Mutating a minibinder against a flavin reductase like domain-containing protein

The target is a flavin reductase like domain-containing protein.

Target sequence: MVGSFASGLTVVTATTPEGPVGVTCQSFASVSLDPPLVLVVLARSSRAWPRVREAGRFCVNVLAEHQQELSTRMASRGVDKFAGVGWTASPATGAPRLDGAVAHVDCAIDAVHEAGDHDVVVGRVLALAEGPGGADAPPLLFHRGAYRRLG

Starting binder sequence: SSEEEEEEEEAYLRKRAEEVLETMDILEAYLKKLAKEDDPKAKYLRKLVERAYNQFRAAYEALMAMLAAL

Structure prediction before any mutation:
Amino acid sequence: MVGSFASGLTVVTATTPEGPVGVTCQSFASVSLDPPLVLVVLARSSRAWPRVREAGRFCVNVLAEHQQELSTRMASRGVDKFAGVGWTASPATGAPRLDGAVAHVDCAIDAVHEAGDHDVVVGRVLALAEGPGGADAPPLLFHRGAYRRLG
Amino acid sequence: SSEEEEEEEEAYLRKRAEEVLETMDILEAYLKKLAKEDDPKAKYLRKLVERAYNQFRAAYEALMAMLAAL
Repeated sequence: MVGSFASGLTVVTATTPEGPVGVTCQSFASVSLDPPLVLVVLARSSRAWPRVREAGRFCVNVLAEHQQELSTRMASRGVDKFAGVGWTASPATGAPRLDGAVAHVDCAIDAVHEAGDHDVVVGRVLALAEGPGGADAPPLLFHRGAYRRLG
Repeated sequence: SSEEEEEEEEAYLRKRAEEVLETMDILEAYLKKLAKEDDPKAKYLRKLVERAYNQFRAAYEALMAMLAAL
């Protein structure tokens, strides 16, 4: 199975009065079950992150292995990131839940801490949604620490 | 697998490992800052950040093991 190591590729999305915003995040971790908390590390140079921060609520879209193009698109600048991208608004946050993702983690910002040229962001989980075919379970990436071998 | 597929996989894994290592460096620096604070909120936050750090460290070790197996 090629690309079985799909760890850490997420897109953080939010809805603003000017429309949807998003940014690729490769630093997502589940850090508490009770209360349900997640952590992401976002570059302070990101154009999207200040918009997400102002919105106060966001969705972490845990990407599937085949979504590398979406990941690249959401990391880029100078493009209409959401043109041709399928999504539905989260009932919990209004943030875009991107089609095809393995999981959607809807969050309210709990804390933002400056760490040099990045911010450490703690999100409180408001809702979870699974992508296609899954059971109702929390995201599996860094919380479980498991990665698959190739071959 | 073909030599081209193996080279692409190696490049991908190295890029992931570099990004994970960068995240670990950021979190480690932040943990040092939190260690200088003695209030209960800072101690609690330090535990959350340590949990995240350990997950990224495990991810880094797994990526390096995959690279060594190529």

Every structure here is computed, and every effect comes from comparing predictions rather than measurements.

Mutant 1. Problem: Classify the binder mutation Phe56 to Tyr as predicted to enhance, reduce or preserve affinity. Solution: Predicted to reduce it. On the binder's second helix, Phe56 rests against target Ser27, Phe28 and Ala29. With tyrosine, the binder cannot be placed reliably, perhaps because the added hydroxyl makes the rigid ring too long for this spot. The starting design remains the parent sequence.

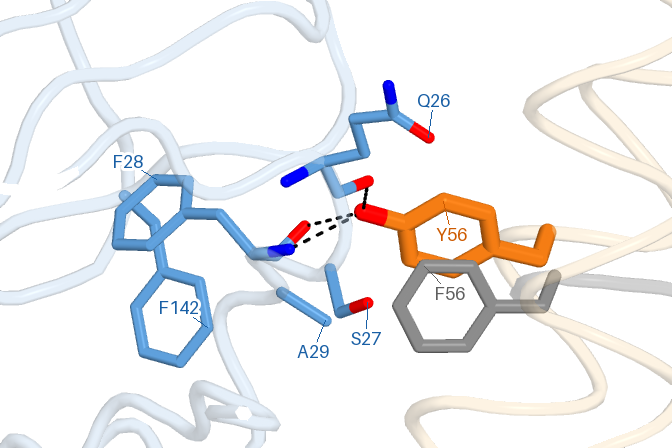
Phe56 to Tyr near target Ser27, Phe28 and Ala29, with the old side chain gray, the new one orange and target residues blue. Each close-up shows one of several predicted models, with close polar atoms joined by dashes; a bond that most other predictions lack is treated as absent in the text.

Mutant 2. Problem: Would you expect Gln55 to His to loosen the binder's hold? Solution: Yes, the predicted hold loosens. Gln55, on the second helix, hydrogen-bonds to the backbone of target Ser30. The mutant's placement is uncertain, but a shorter, stiffer histidine may be unable to reach that partner. Gln55 stays.

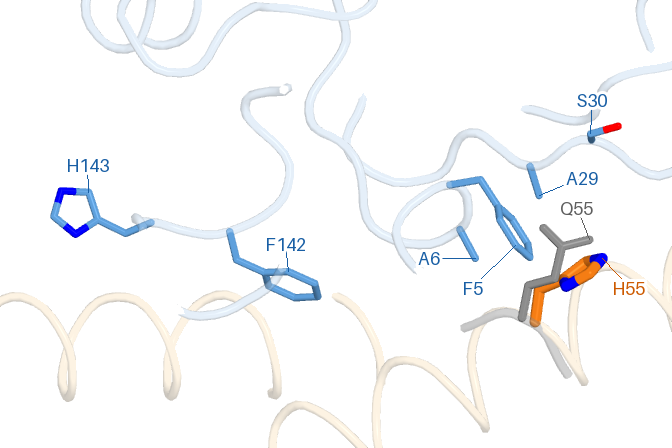
Gln55 to His, with target Ala29 and Ser30.

Mutant 3. Problem: Is Met66 to Gln predicted to strengthen or weaken binding? Solution: Predicted to strengthen it greatly. Near the end of the second helix, Met66 lies against target Phe5, whereas glutamine meets target Met1. A polar side chain may suit this position better, although the exchange of contacts hardly explains so large a gain. This mutant becomes the parent sequence.

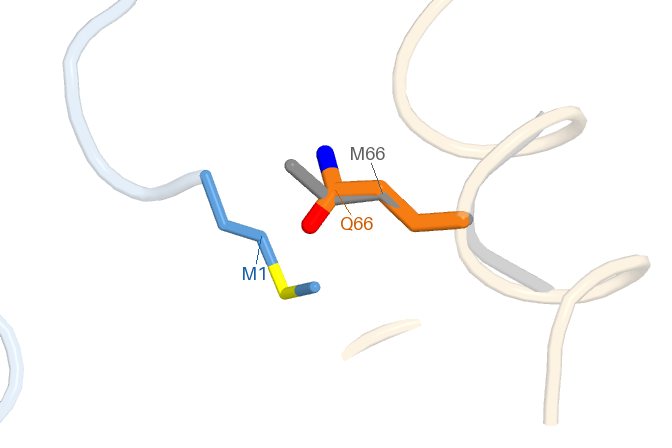
Met66 to Gln beside target Met1, with the old binder overlaid on the new pose.

Mutant 4. Problem: Is Gln55 to Pro harmful or helpful to the modelled complex? Solution: Very harmful, and the mutation is dropped. No dependable binding arrangement emerges. Proline cannot reproduce glutamine's hydrogen bond to the backbone of target Ser30, and it probably distorts the second helix as well.

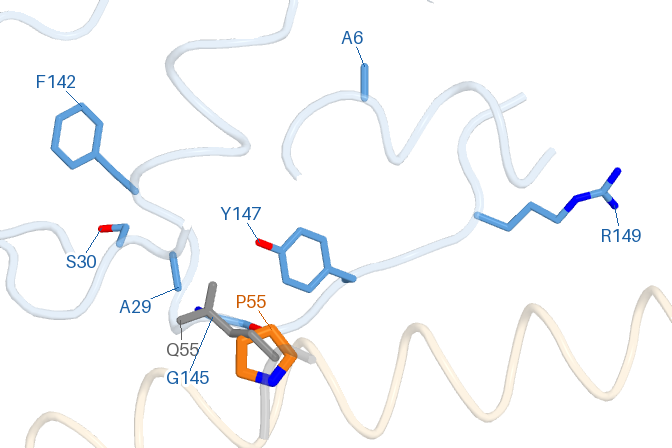
Gln55 to Pro, near target Ala29 and Ser30.

Mutant 5. Problem: Does Val49 to Ala strengthen or weaken the predicted complex? Solution: It weakens it. Either side chain on the second helix only grazes target Leu39, and binder Lys33 even gains a hydrogen bond to the backbone of target Glu114. These contacts do not explain the loss. Valine, which is retained, may support the binder's own fold.

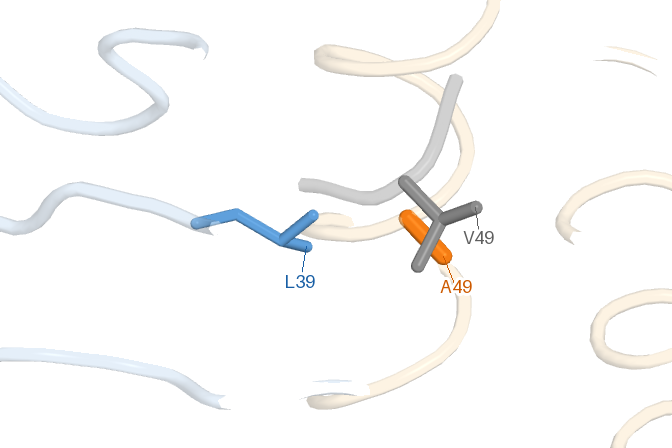
Val49 to Ala, beside target Leu39.

Mutant 6. Problem: Classify the combination of Arg16 to Lys, Glu19 to Thr and Leu45 to Trp by its expected effect on affinity. Solution: It is expected to reduce affinity sharply. On the first helix, Arg16 hydrogen-bonds to the backbone of target Ser7 and Gly8 and leans on target Gly8 and Leu9; lysine keeps only the Ser7 bond. Thr19 preserves glutamate's hydrogen bond and packing with target Gln26. On the second helix, Trp45 trades leucine's contact with target His113 for target Ala111 and Val122. Losing arginine's broad hydrogen-bonding tip may matter, but no single mutation can be blamed. None is kept.

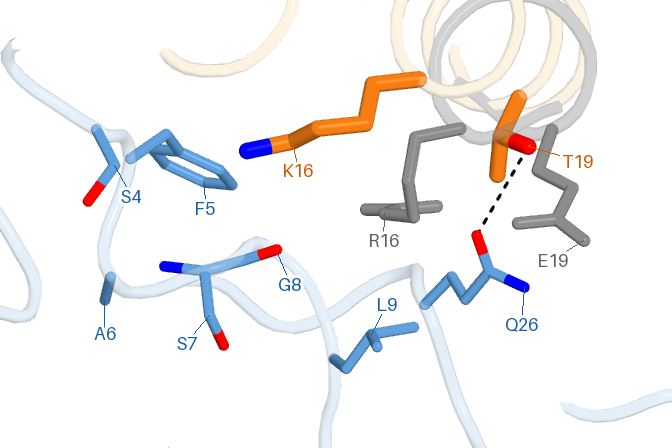
Arg16 to Lys and Glu19 to Thr, with target Ser7, Gly8, Leu9 and Gln26.

Mutant 7. Problem: Would you expect Leu48 to Val to loosen the binder's hold? Solution: Yes, the predicted hold is much looser. Both residues touch target Val31 from the second helix, but the binder shifts position in the mutant. Leucine's extra reach may let it make this hydrophobic contact without displacing the rest of the interface. Leu48 stays.

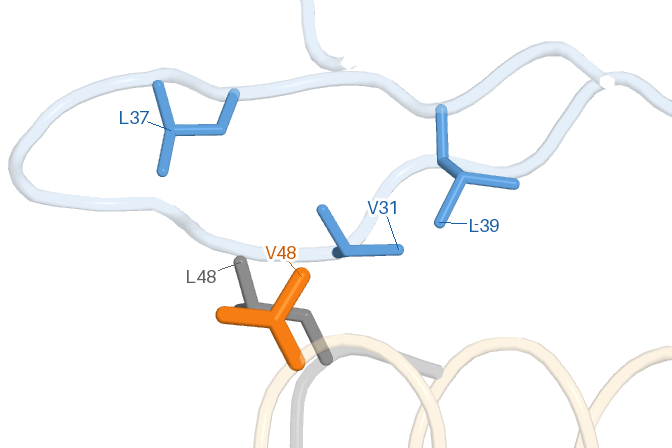
Leu48 to Val, facing target Val31, Leu37 and Leu39.

Mutant 8. Problem: Is Ala59 to Gln predicted to strengthen or weaken binding? Solution: Neither; predicted binding stays about the same. Ala59, on the second helix, sits against target Ala6 and Ser7. Glutamine merely brushes target Gly8 and Phe28, while binder Gln55 picks up contact with target Ala29. The losses and gains may cancel, and the parent sequence stands.

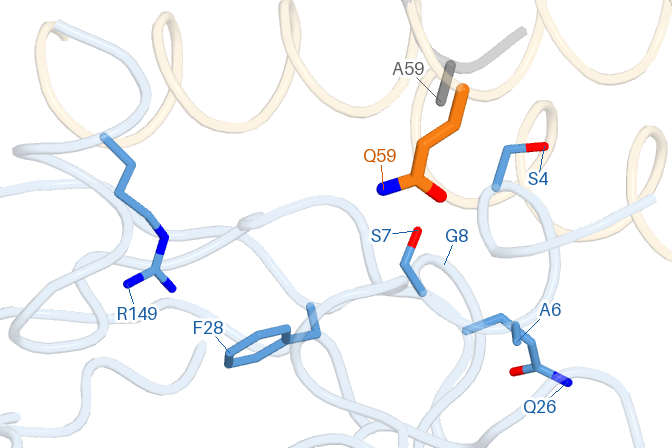
Ala59 to Gln, among target Ala6, Ser7, Gly8 and Phe28.

Mutant 9. Problem: Are Glu22 to Ile, Leu27 to Val and Arg51 to Asn together harmful or helpful to the modelled complex? Solution: Very harmful, so all are discarded. On the first helix, position 22 loses a faint contact with target His118, and position 27 still skims target Val41 but no longer Val120. On the second, Asn51 keeps arginine's packing and backbone hydrogen bond with target Val31. These small differences neither explain the drop nor single out a culprit.

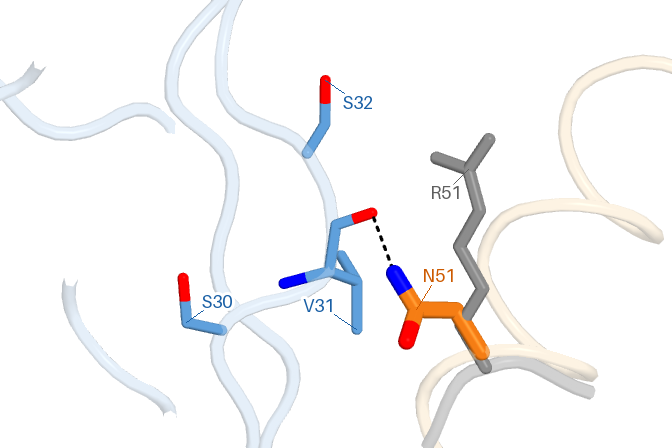
Arg51 to Asn, alongside target Ser30, Val31 and Ser32.

Mutant 10. Problem: Does Ala52 to Leu strengthen or weaken the predicted complex? Solution: It weakens it severely. Ala52 tucks its methyl group from the second helix against target Leu39. With leucine, the binder finds no convincing placement, suggesting too little room for a larger side chain. Alanine is kept.

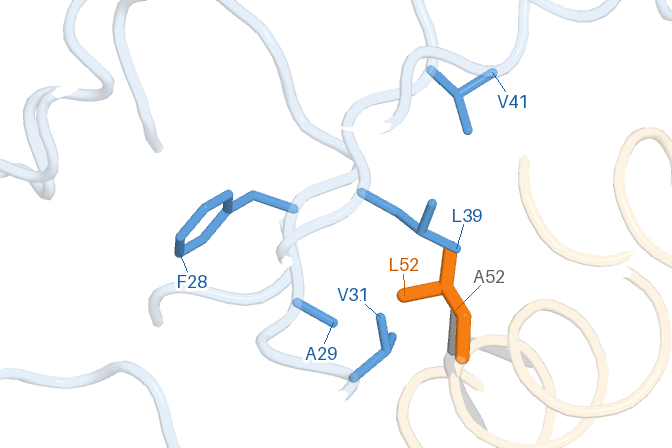
Ala52 to Leu, near target Val31, Leu39 and Val41.

Mutant 11. Problem: Classify Glu19 to Arg as predicted to enhance, reduce or preserve affinity. Solution: Predicted to enhance it. Arginine gives up glutamate's hydrogen bond to target Gln26 but still lies against that residue. Binder Arg16 now also meets Gln26, and binder Thr23 reaches target Val41. The first helix may settle more favorably without the glutamate. This mutant becomes the parent sequence.

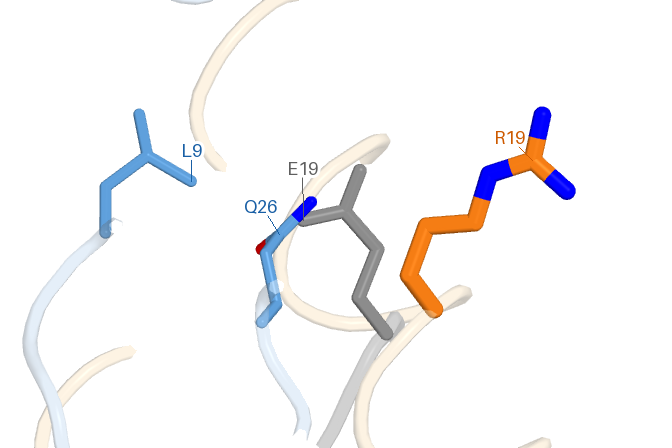
Glu19 to Arg, with target Leu9 and Gln26.

Mutant 12. Problem: Would you expect Ala52 to Lys to loosen the binder's hold? Solution: Yes, the predicted hold loosens greatly. Alanine fits against target Leu39, while lysine leaves the binder's position unresolved. Since both a hydrophobic and a charged replacement fare badly, size is the likely shared problem. Ala52 stays.

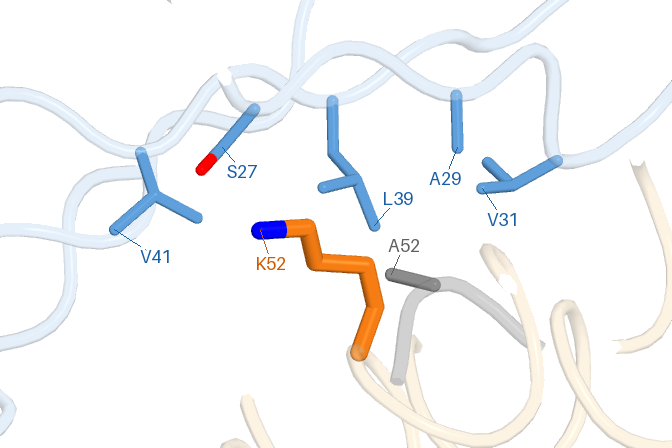
Ala52 to Lys, near target Ala29, Val31 and Leu39.

Mutant 13. Problem: Is Glu6 to Arg predicted to strengthen or weaken binding? Solution: Neither; predicted binding hardly moves. This early position on the first helix makes no lasting target contact with either residue, which probably explains why reversing its charge matters so little. The parent sequence is unchanged.

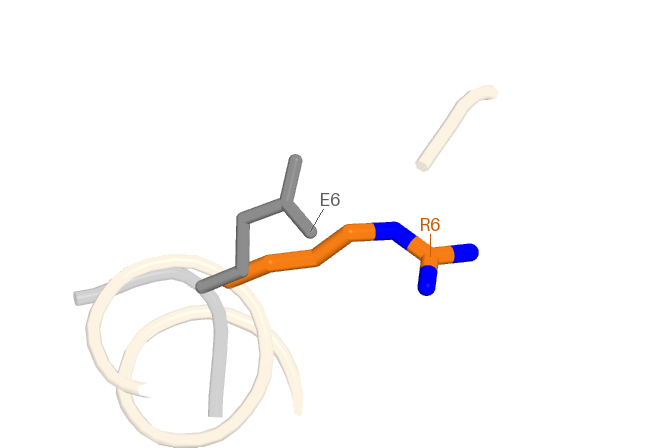
Glu6 to Arg, with no target residue close enough to draw.

Mutant 14. Problem: Is Arg16 to Ile harmful or helpful to the modelled complex? Solution: Very harmful. In the parent sequence, Arg16 hydrogen-bonds to the backbone of target Ser7 and rests on target Gln26. The mutant has no trustworthy placement, plausibly because isoleucine's short, branched side chain cannot span that distance or donate a hydrogen bond. Arginine is retained.

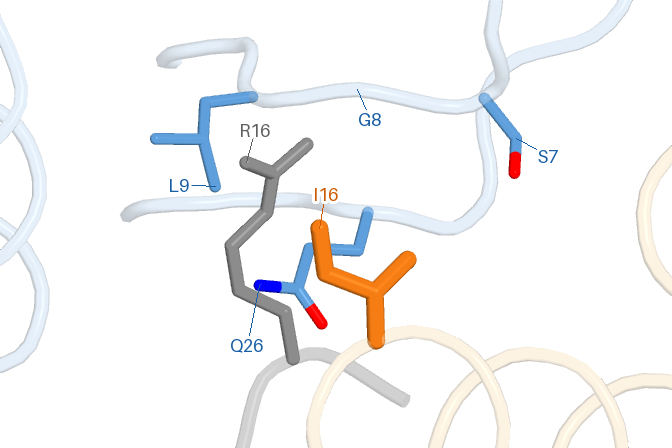
Arg16 to Ile, with target Ser7, Gly8, Leu9 and Gln26.

Mutant 15. Problem: Do Arg19 to Gly, Leu45 to Met and Phe56 to Lys together strengthen or weaken the predicted complex? Solution: They strengthen it. Gly19 scarcely reaches target Gln26, where arginine packed, and binder Thr23 loses target Val41. However, Met45 keeps target His113 and adds Val122. Lys56 retains only Ser27 of phenylalanine's packing partners but hydrogen-bonds to the backbone of target Gln26 and Phe28, and binder Lys33 bonds to that of target Glu114. Lysine's amino group suits backbone carbonyls, which may contribute, though no mutation can be credited alone. All three enter the parent sequence.

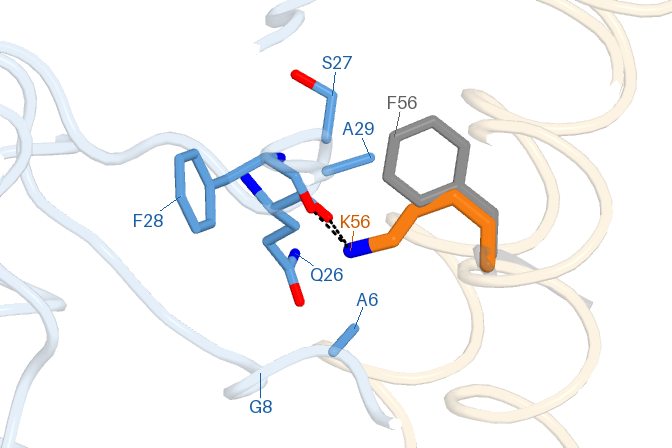
Phe56 to Lys, beside target Gln26, Ser27, Phe28 and Ala29.

Mutant 16. Problem: Classify the binder mutation Ala29 to Gln by its expected effect on affinity. Solution: It is expected to be roughly neutral. Neither residue on the first helix keeps in contact with the target. Binder Lys33 loses its bond to the backbone of target Glu114, apparently at little cost. The mutation is not adopted.

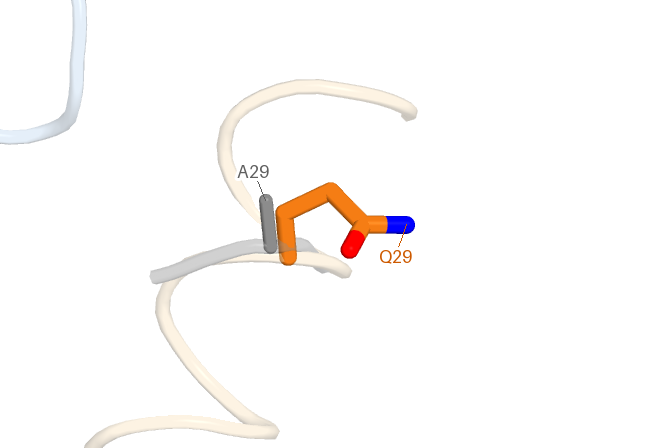
Binder Ala29 to Gln, with no target residue near enough to show.

The best design is mutant 15, which differs from the start by Glu19 to Gly, Leu45 to Met, Phe56 to Lys and Met66 to Gln. Its interface is confidently modelled, and its predicted binding is far better than that of the starting design.

Final binder sequence: SSEEEEEEEEAYLRKRAEGVLETMDILEAYLKKLAKEDDPKAKYMRKLVERAYNQKRAAYEALMAQLAAL

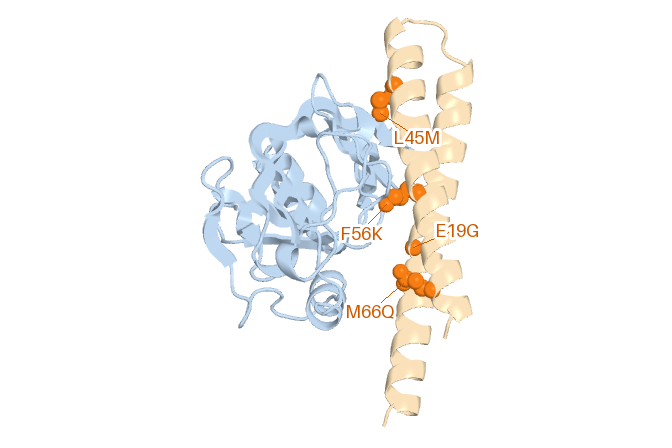
The final complex, with the target pale blue, the binder pale orange and side chains that differ from the start as orange spheres.

Against this target, the predictions favor long polar side chains that reach exposed backbone. Binder Gln55 bonds to target Ser30, Arg51 to target Val31, and Lys56 to target Gln26 and Phe28. Arginine is also favored at binder position 16, where it ends up against target Leu9 and Gln26.

Alongside these, the predictions favor closely fitted packing: leucine at binder position 48 against target Val31, and a small alanine at 52 against target Leu39. Binder Ile26, Tyr30 and Met45 cover the patch around target Val41, His113, Val120 and Val122, with Tyr30 also hydrogen-bonding to His113. Glutamine is preferred to methionine at binder position 66, though it makes no clear contact in the final complex. Gly19, Met45 and Lys56 are supported only as a set.

In the binder, the predictions argue against bulk at 52, shorter side chains at 48 and 49, isoleucine at 16, histidine or proline at 55, and tyrosine at 56.